Antibody variants against the lactose-specific EIIA component

The target is the PTS system lactose-specific EIIA component of Staphylococcus aureus.

Target sequence: MNREEVQLLGFEIVAFAGDARSKFLEALTAAQAGDFAKADALIEEGNNCIAEAHRAQTSLLAKEAQGDDIAYSVTMMHGQDHLMTTILLKDLMKHLLEFYKRG

Starting antibody Fv, numbered sequentially along each chain: VH: EVQLVQSGAEVKKPGASVKVSCKASGYTYTANEMHWVRQAPGQGLEWIGYILPTLDLSTYARKFQGRVTMTADTSTSTVYMELSSLRSEDTAVYYCARTGPFTNLFIAYWGQGTLVTVSS VL: DVQVTQSPSSLSASVGDRVTITCRSSQSVKIAGFIDTLSWYLHKPGKAPQLLIYEVSKRASGVPDRFSGSGSGTDFTLTISSLQPEDFATYYCQQLSAATDTFGQGTKVEIK

Here is the predicted structure of the unmutated complex.
């Protein structure tokens, strides 16, 4: 996979991970205002964005597993850090919503 | 080799729920999606959704939003699909189907199918 | 949502005929702008579906050379160059897209 193809995958991962992060942060704002139905809908939208980013990431992993050389790309590295930090936020969302529901 | 074994046939009344299981054996790669697809008598294949077990993420077709829930038990390599508020048109063979082994761009492995019959 | 339409819905053909099935999506969907996600499956009564073609034109392992796929963007084609008796089945295309992984409605191929 050449540098341009890896960069395109990286851009897509950054875009979807960024969208997911925005949806999760907006969900926290809705939960803080007591609107848990809106928060749950936003979490679902964010989860769909994570799924899209994950499909782009696994297409790169598939090429590596097949023995293809993968070109280095700073954009792809940035995509990975965006996706991983957003997945961490996703894992925390259930717990953060429970705080707002309790208090 | 990956094998997907589904739970047995079910007969349900309208308004009930059904939960179908799908156990994976052989090669397993936890980043692969598990899809659910059904075929009603005389109809084509209809995509219901998928679960990505490693992230506990599910994506459902709009038609099934609110009626379907997919869950996974990674300790037993089993996924579940539960469909609620059953109607006669939900009578179908339900397939679990897995992507892979190293991609989520196509379905490579299919379960044997589970017949769910909804009748009064 | 991306909609996928197959044509024809059914056909009858003789052994040895060239058969062409088309699949049209309502919009072009590619991962990162360059990875097509269109697949073709064969389904026979009483059996699970079987993958034939993935990524538009790549044959799955064990699929005979008479099966080929082509197309891009919104228009895709499955071709069977010389129909065999075992090719009697219903064929489905599937487009993987953002929120939907839609199947076409199917094309039933009947041997005369």

Every structure and every change in binding here comes from computation, and none has been measured.

1. Heavy Phe102 rests on target Ala65, and light Ile31 on target Ala56. Does swapping heavy phenylalanine 102 to isoleucine and light isoleucine 31 to leucine tighten or loosen the modelled complex? It tightens it slightly, and this mutant becomes the best design so far. Light Leu31 keeps its predecessor's contact, while the heavy Ile102 backbone and light Lys58 gain hydrogen bonds to target Gln66, which may explain the gain.

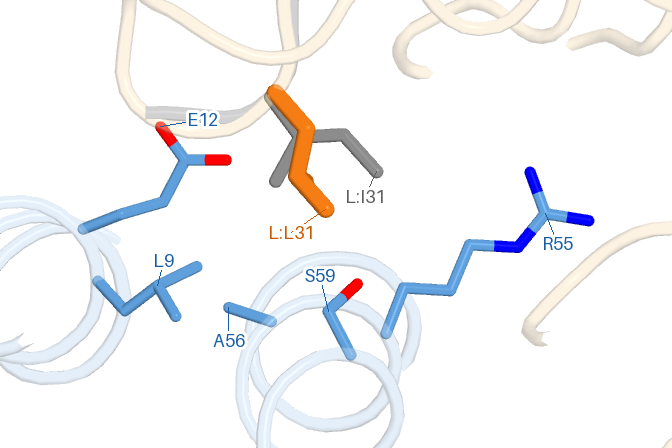
Light isoleucine 31 to leucine, with the old side chain gray, the new one orange, and target residues including Arg55 and Ala56 blue. Throughout, dashed lines are the polar contacts of just the one model drawn; the description keeps to bonds found in a majority of the models.

2. Light Ala32 touches target Leu8, Leu9 and Glu12, its backbone bonding to the last, and light Lys58 bonds to target Gln66 near Lys63. Does predicted binding survive swapping light alanine 32 to tyrosine and lysine 58 to threonine? Yes, essentially intact, though neither swap is kept. The tyrosine reaches target Phe16, Arg55 and Ala56, while the threonine has no stable partner, so gains and losses may cancel.

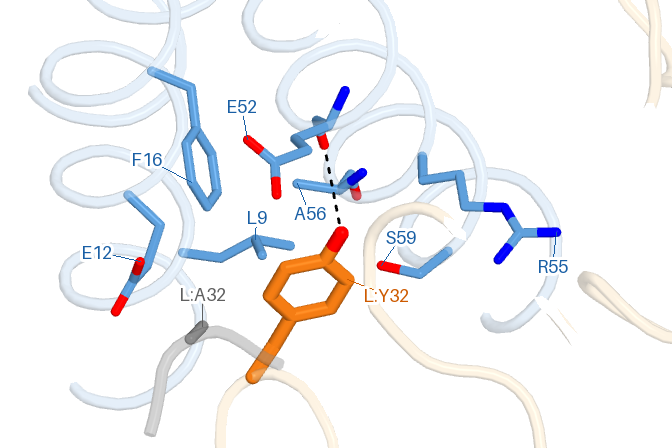
Light alanine 32 to tyrosine, with target Leu9, Phe16, Arg55 and Ala56.

3. Heavy Tyr50 lies against target Arg55, and light Ala32 against target Leu8, Leu9 and Glu12. Is predicted binding lower or higher after swapping heavy tyrosine 50 to phenylalanine and light alanine 32 to threonine? Lower, so both are dropped. The ring still meets target Arg55, but the threonine trades target Leu8 and Glu12 for Ala56. Its branched side chain may fit poorly, though the missing tyrosine hydroxyl could also matter.

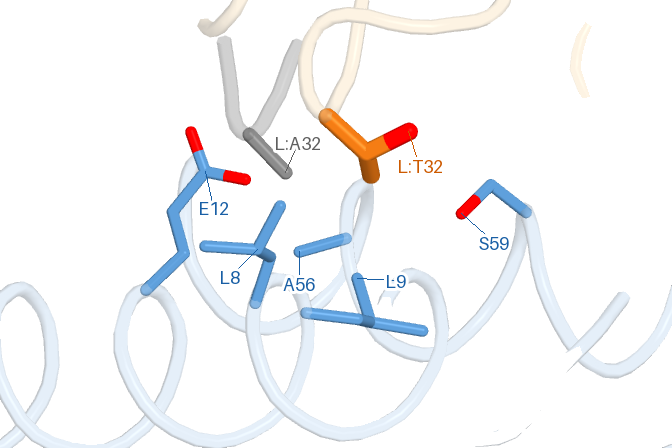
Light alanine 32 to threonine, with target Leu8, Leu9, Glu12 and Ala56.

4. Heavy Leu52 sits against target His54. In the computational model, does swapping heavy leucine 52 to isoleucine tighten or loosen the complex? It tightens the complex, and the swap is carried forward. The contacts are unchanged and do not explain why; branching nearer the backbone may simply suit the histidine ring better.

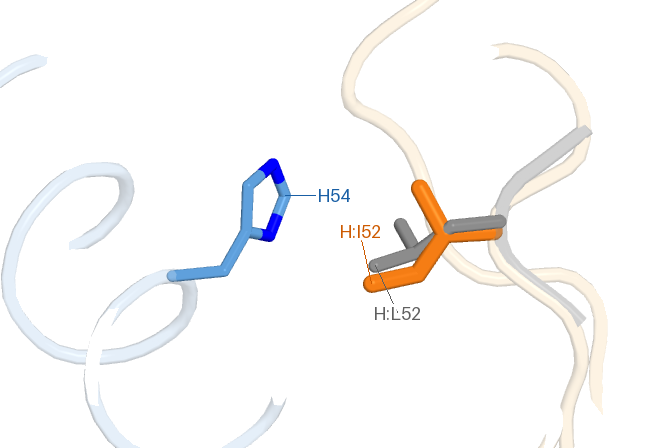
Heavy leucine 52 to isoleucine, beside target His54.

5. Heavy Ala31 only grazes target His54, as light Ala98 does target Glu52. Does predicted binding survive swapping heavy alanine 31 to aspartate and light alanine 98 to glycine? Yes, and it improves slightly, so both stay. The aspartate remains peripheral, but the glycine backbone hydrogen-bonds to target Arg55. Glycine's flexibility may let the loop turn toward the arginine, although neither swap is tested alone.

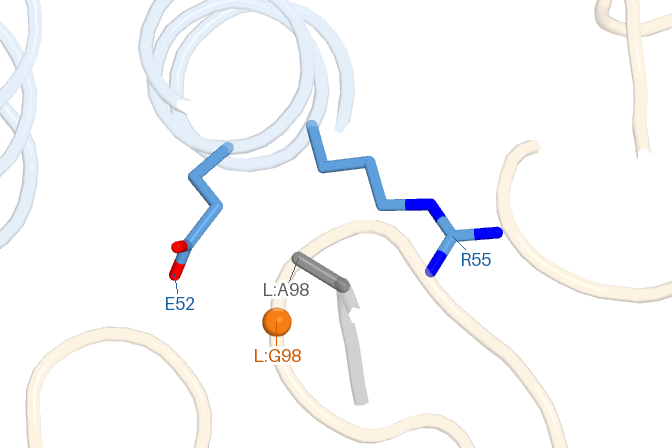
Light alanine 98 to glycine, with target Glu52 and Arg55.

6. Light Leu31 covers target Arg55 and Ala56, and light Ala32 meets target Leu8, Leu9 and Glu12. Is computed binding lower or higher after swapping light leucine 31 to asparagine and alanine 32 to histidine? Lower, and the mutant is set aside. Both new residues hydrogen-bond to the target, but the leucine's packing disappears. Polar groups must shed water to bind, and these bonds may not repay that cost.

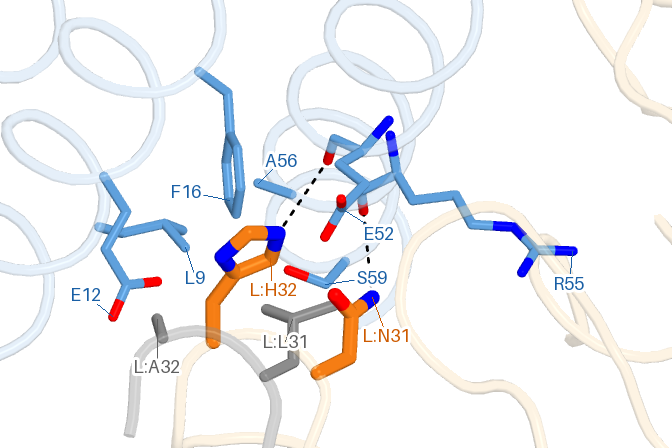
Light leucine 31 to asparagine and alanine 32 to histidine, with target Glu12, Glu52 and Arg55.

7. Heavy Tyr50 leans on target Arg55. Does swapping heavy tyrosine 50 to asparagine tighten or loosen the modelled complex? Neither; it is about unchanged, and the tyrosine stays. The asparagine hardly reaches target Arg55, but the light Thr100 backbone gains a bond to it. The ring seems dispensable in this setting, perhaps because neighbours compensate.

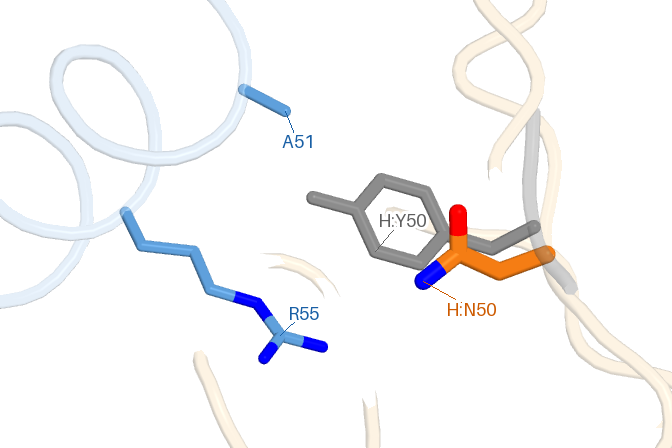
Heavy tyrosine 50 to asparagine, with target Ala51 and Arg55.

8. Light Leu96 touches target Arg55, while light Ser97 has no lasting contact. Does predicted binding survive swapping light leucine 96 to isoleucine and serine 97 to lysine? Yes, and it improves, making this the best design so far. Neither new residue does much at the interface, but heavy Tyr50 gains a hydrogen bond to target Arg55, and heavy Asn104 one to target Ser59. The benefit is probably indirect.

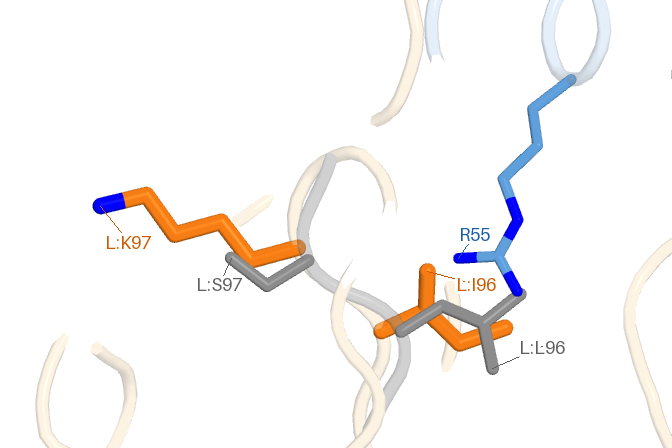
Light leucine 96 to isoleucine and serine 97 to lysine, with target Arg55.

9. Heavy His35 brushes target Arg55, with which light Asp101 forms a salt bridge. Is predicted binding lower or higher after swapping heavy histidine 35 to aspartate and light aspartate 101 to glutamate? Lower, so neither is kept. The bridge persists, but heavy Asp35 finds no target partner and heavy Tyr50 loses its hydrogen bond. A longer acid or an extra charge may disturb the arrangement around the arginine.

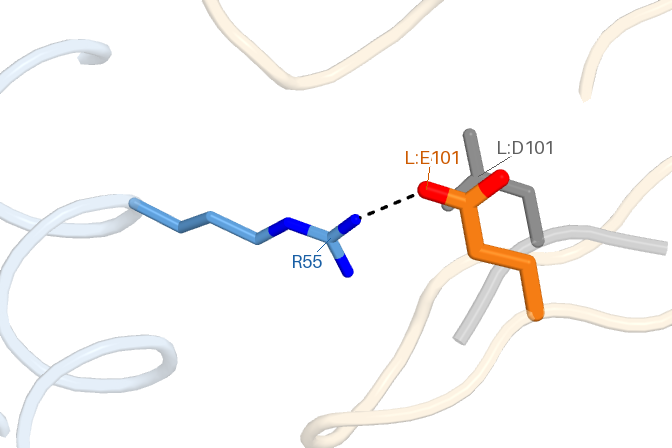
Light aspartate 101 to glutamate, beside target Arg55.

10. Heavy Tyr50 bonds to target Arg55, and heavy Asn104 bonds to target Ser59 while touching Ala62. Does swapping heavy tyrosine 50 to tryptophan and asparagine 104 to leucine tighten or loosen the modelled complex? It loosens it slightly, and both are dropped. The tryptophan adds packing with target Ala51 and the leucine with target Leu61, apparently too little to offset the hydrogen bonds and other contacts lost.

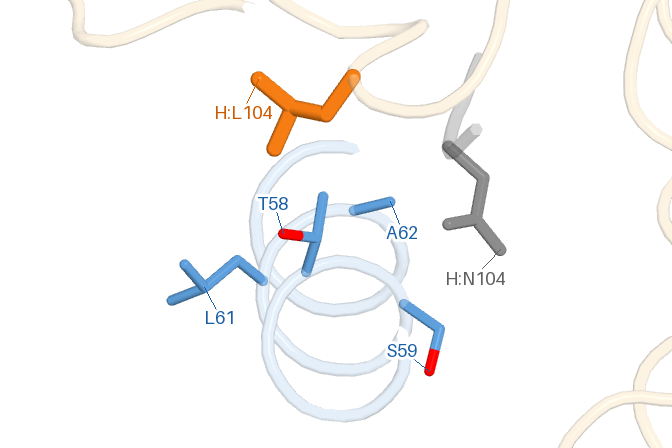
Heavy asparagine 104 to leucine, with target Ser59, Leu61 and Ala62.

11. Light Ile35 only skims target Leu9 and Ser59. Does predicted binding survive swapping light isoleucine 35 to threonine intact? No, it weakens, and the isoleucine stays. The threonine just reaches target Lys63, while light Leu31 shifts from target Arg55 to Ser59. This lone swap suggests that the larger hydrophobic side chain supports the loop despite making little contact itself.

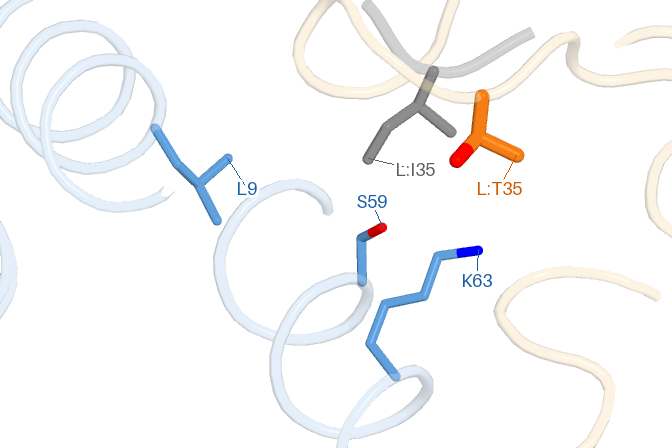
Light isoleucine 35 to threonine, with target Leu9, Ser59 and Lys63.

12. Heavy Pro101 lightly touches target Ala62 and Ala65, and light Ala32 nestles against target Leu8, Leu9 and Glu12. Is computed binding lower or higher after swapping heavy proline 101 to tryptophan and light alanine 32 to histidine? Far lower, so both are discarded. The tryptophan takes over target Ala65 from heavy Ile102, and the histidine bonds to target Glu12, Glu52 and Ala56. Added bulk or the loss of proline's rigidity may distort the loops enough to outweigh these contacts.

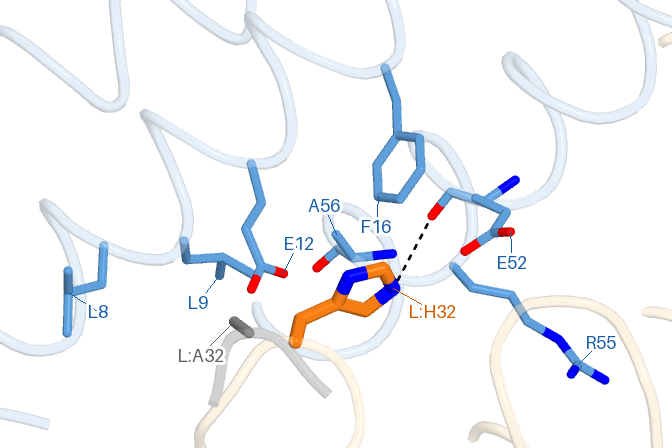
Light alanine 32 to histidine, with target Leu9, Glu12, Phe16, Glu52 and Ala56.

13. Heavy Ile102 engages target Ala65 and Gln66, and light Leu31 target Arg55 and Ala56. Does swapping heavy isoleucine 102 to lysine and light leucine 31 to phenylalanine tighten or loosen the modelled complex? It loosens it, and neither is kept. The lysine holds both partners, but the phenylalanine misses target Ala56, and heavy Tyr50 and Asn104 lose hydrogen bonds. Either swap could be shifting the fit.

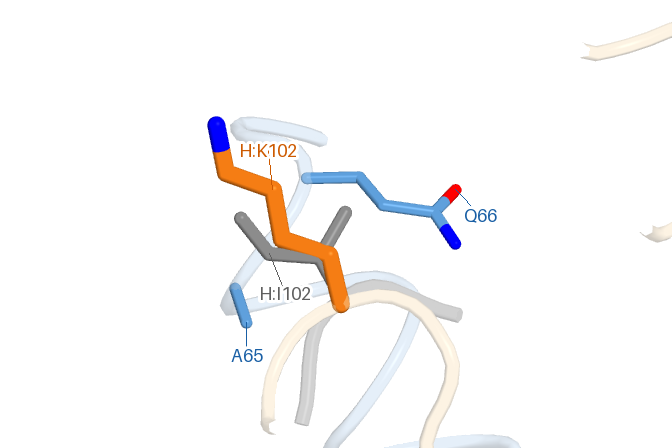
Heavy isoleucine 102 to lysine, with target Ala65 and Gln66.

14. Light Leu31 and Ala32 together span from target Arg55 and Ala56 to Leu8, Leu9 and Glu12. Does predicted binding survive swapping light leucine 31 to tyrosine and alanine 32 to isoleucine intact? No, it weakens, and both are dropped. The tyrosine hydrogen-bonds to the target backbone and the isoleucine meets target Leu9 and Ala56. Light Phe34, however, loses target Leu8 and Leu9, possibly displaced by the bulkier pair.

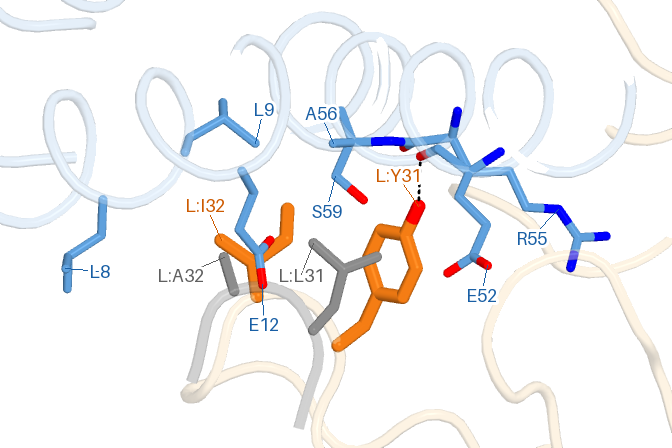
Light leucine 31 to tyrosine and alanine 32 to isoleucine, with target Leu8, Leu9, Arg55 and Ala56.

15. Light Ile96 scarcely reaches target Arg55, whereas light Asp101 pairs with its charge. Is predicted binding lower or higher after swapping light isoleucine 96 to tryptophan and aspartate 101 to glutamine? Far lower, so the mutant is discarded. The tryptophan contacts the arginine, but neutral glutamine cannot form the salt bridge, and heavy Tyr50 loses its hold there. The missing charge is a likely cause, perhaps compounded by crowding.

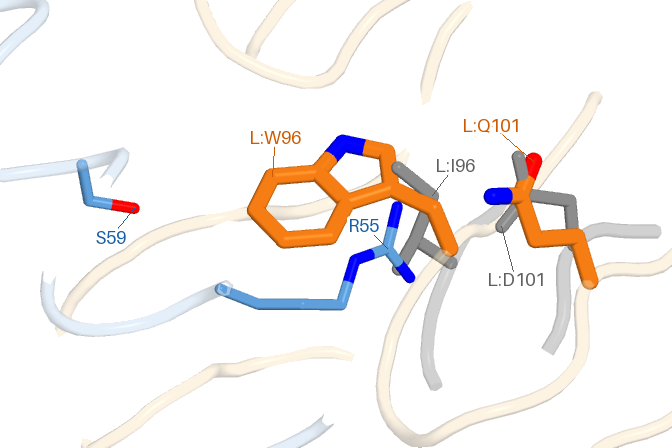
Light isoleucine 96 to tryptophan and aspartate 101 to glutamine, with target Arg55 and Ser59.

16. Heavy Asn104 bonds to target Ser59 and touches Ala62, while light Val56 has no stable target partner. Does swapping heavy asparagine 104 to glycine and light valine 56 to alanine tighten or loosen the modelled complex? It tightens it slightly, and both are carried forward. The glycine only grazes target Thr58 and Ala62, and the alanine remains unengaged, so the contacts leave this gain unexplained.

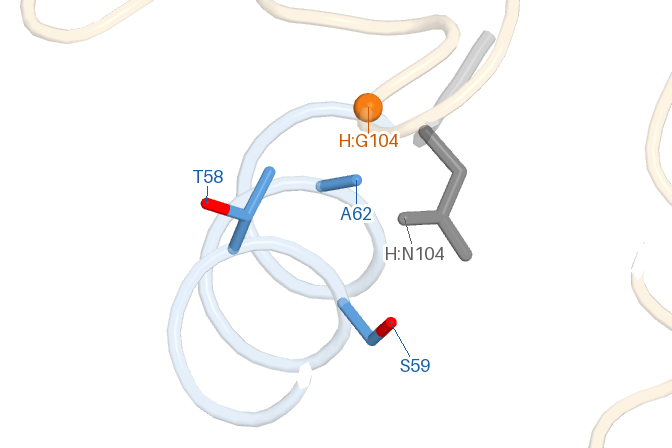
Heavy asparagine 104 to glycine, with target Thr58, Ser59 and Ala62.

17. Heavy Leu105 rests on target Arg55 and Thr58, and light Lys58 bonds to target Gln66 near the like-charged Lys63. Does predicted binding survive swapping heavy leucine 105 to tryptophan and light lysine 58 to serine intact? No, it weakens, and neither is kept. The tryptophan adds hydrogen bonds, but the serine loses touch with the target and light Leu31 leaves target Arg55 and Ala56. These losses may outweigh any relief from charge repulsion.

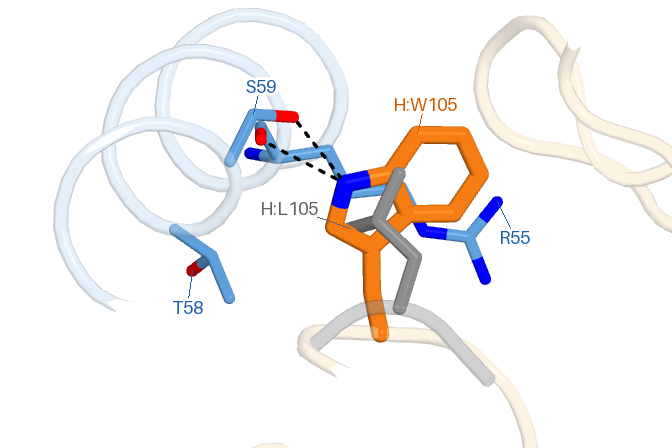
Heavy leucine 105 to tryptophan, with target Arg55, Thr58 and Ser59.

18. Light Leu31 lies on target Arg55 and Ala56, and light Ala32 on target Leu8, Leu9 and Glu12. Is computed binding lower or higher after swapping light leucine 31 to phenylalanine and alanine 32 to glycine? Neither; it is essentially the same, and the best design so far stands. The ring touches target Arg55, and the glycine backbone bonds to target Glu12, perhaps making up for lost packing.

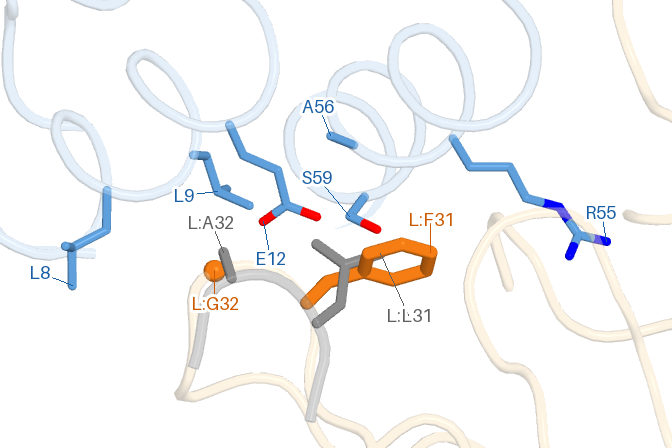
Light leucine 31 to phenylalanine and alanine 32 to glycine, with target Glu12, Arg55 and Ala56.

19. Heavy Asp31 brushes target His54, and heavy Ile52 presses against it. Does swapping heavy aspartate 31 to histidine and isoleucine 52 to serine tighten or loosen the modelled complex? It loosens it, so both are dropped. The new histidine bonds to target His54 and touches Leu61, but the serine makes no lasting contact. The added bond probably cannot replace the isoleucine's hydrophobic cover.

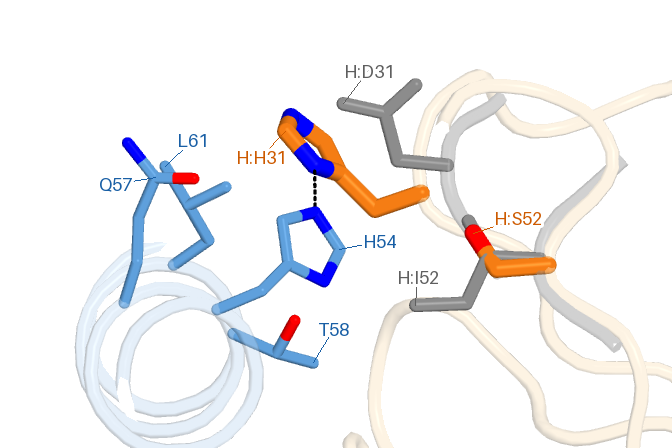
Heavy aspartate 31 to histidine and isoleucine 52 to serine, with target His54 and Leu61.

The best design overall is mutant 16, which also carries the swaps of mutants 1, 4, 5 and 8 and is predicted to bind far better than the start.

Its sequence: VH: EVQLVQSGAEVKKPGASVKVSCKASGYTYTDNEMHWVRQAPGQGLEWIGYIIPTLDLSTYARKFQGRVTMTADTSTSTVYMELSSLRSEDTAVYYCARTGPITGLFIAYWGQGTLVTVSS VL: DVQVTQSPSSLSASVGDRVTITCRSSQSVKLAGFIDTLSWYLHKPGKAPQLLIYEASKRASGVPDRFSGSGSGTDFTLTISSLQPEDFATYYCQQIKGATDTFGQGTKVEIK

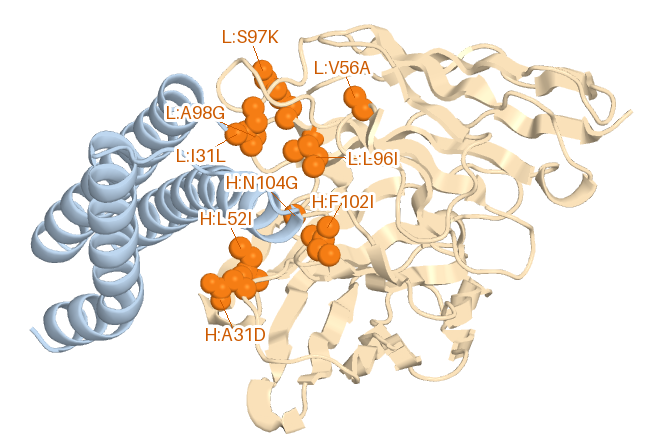
The whole final complex, with the target pale blue, the binder pale orange, and side chains that differ from the start as orange spheres.

What does this target want from a binder? The predictions favor surrounding target Arg55, with salt bridges from heavy Glu33 and light Asp101, hydrogen bonds from heavy Tyr50 and the light Gly98 backbone, and packing from heavy Leu105 and light Leu31. Nearby they favor medium-sized aliphatic side chains: heavy Ile52 and Leu55 on target His54, heavy Leu57 on target Ile50 and Ala51, and heavy Ile102 on target Ala65. Small light Ala32 and aromatic light Phe34 cover target Leu8 and Leu9, while light Glu55 and Lys58 pair with target Lys63 and Gln66 respectively.

The predictions argue against trading hydrophobic residues for small polar ones at light 35 and, less certainly, heavy 52 and light 31. Paired swaps also suggest keeping the charge at light 101 and avoiding added bulk: no mutant with a larger residue at light 32 improves predicted binding, and every mutant with a new tryptophan weakens it.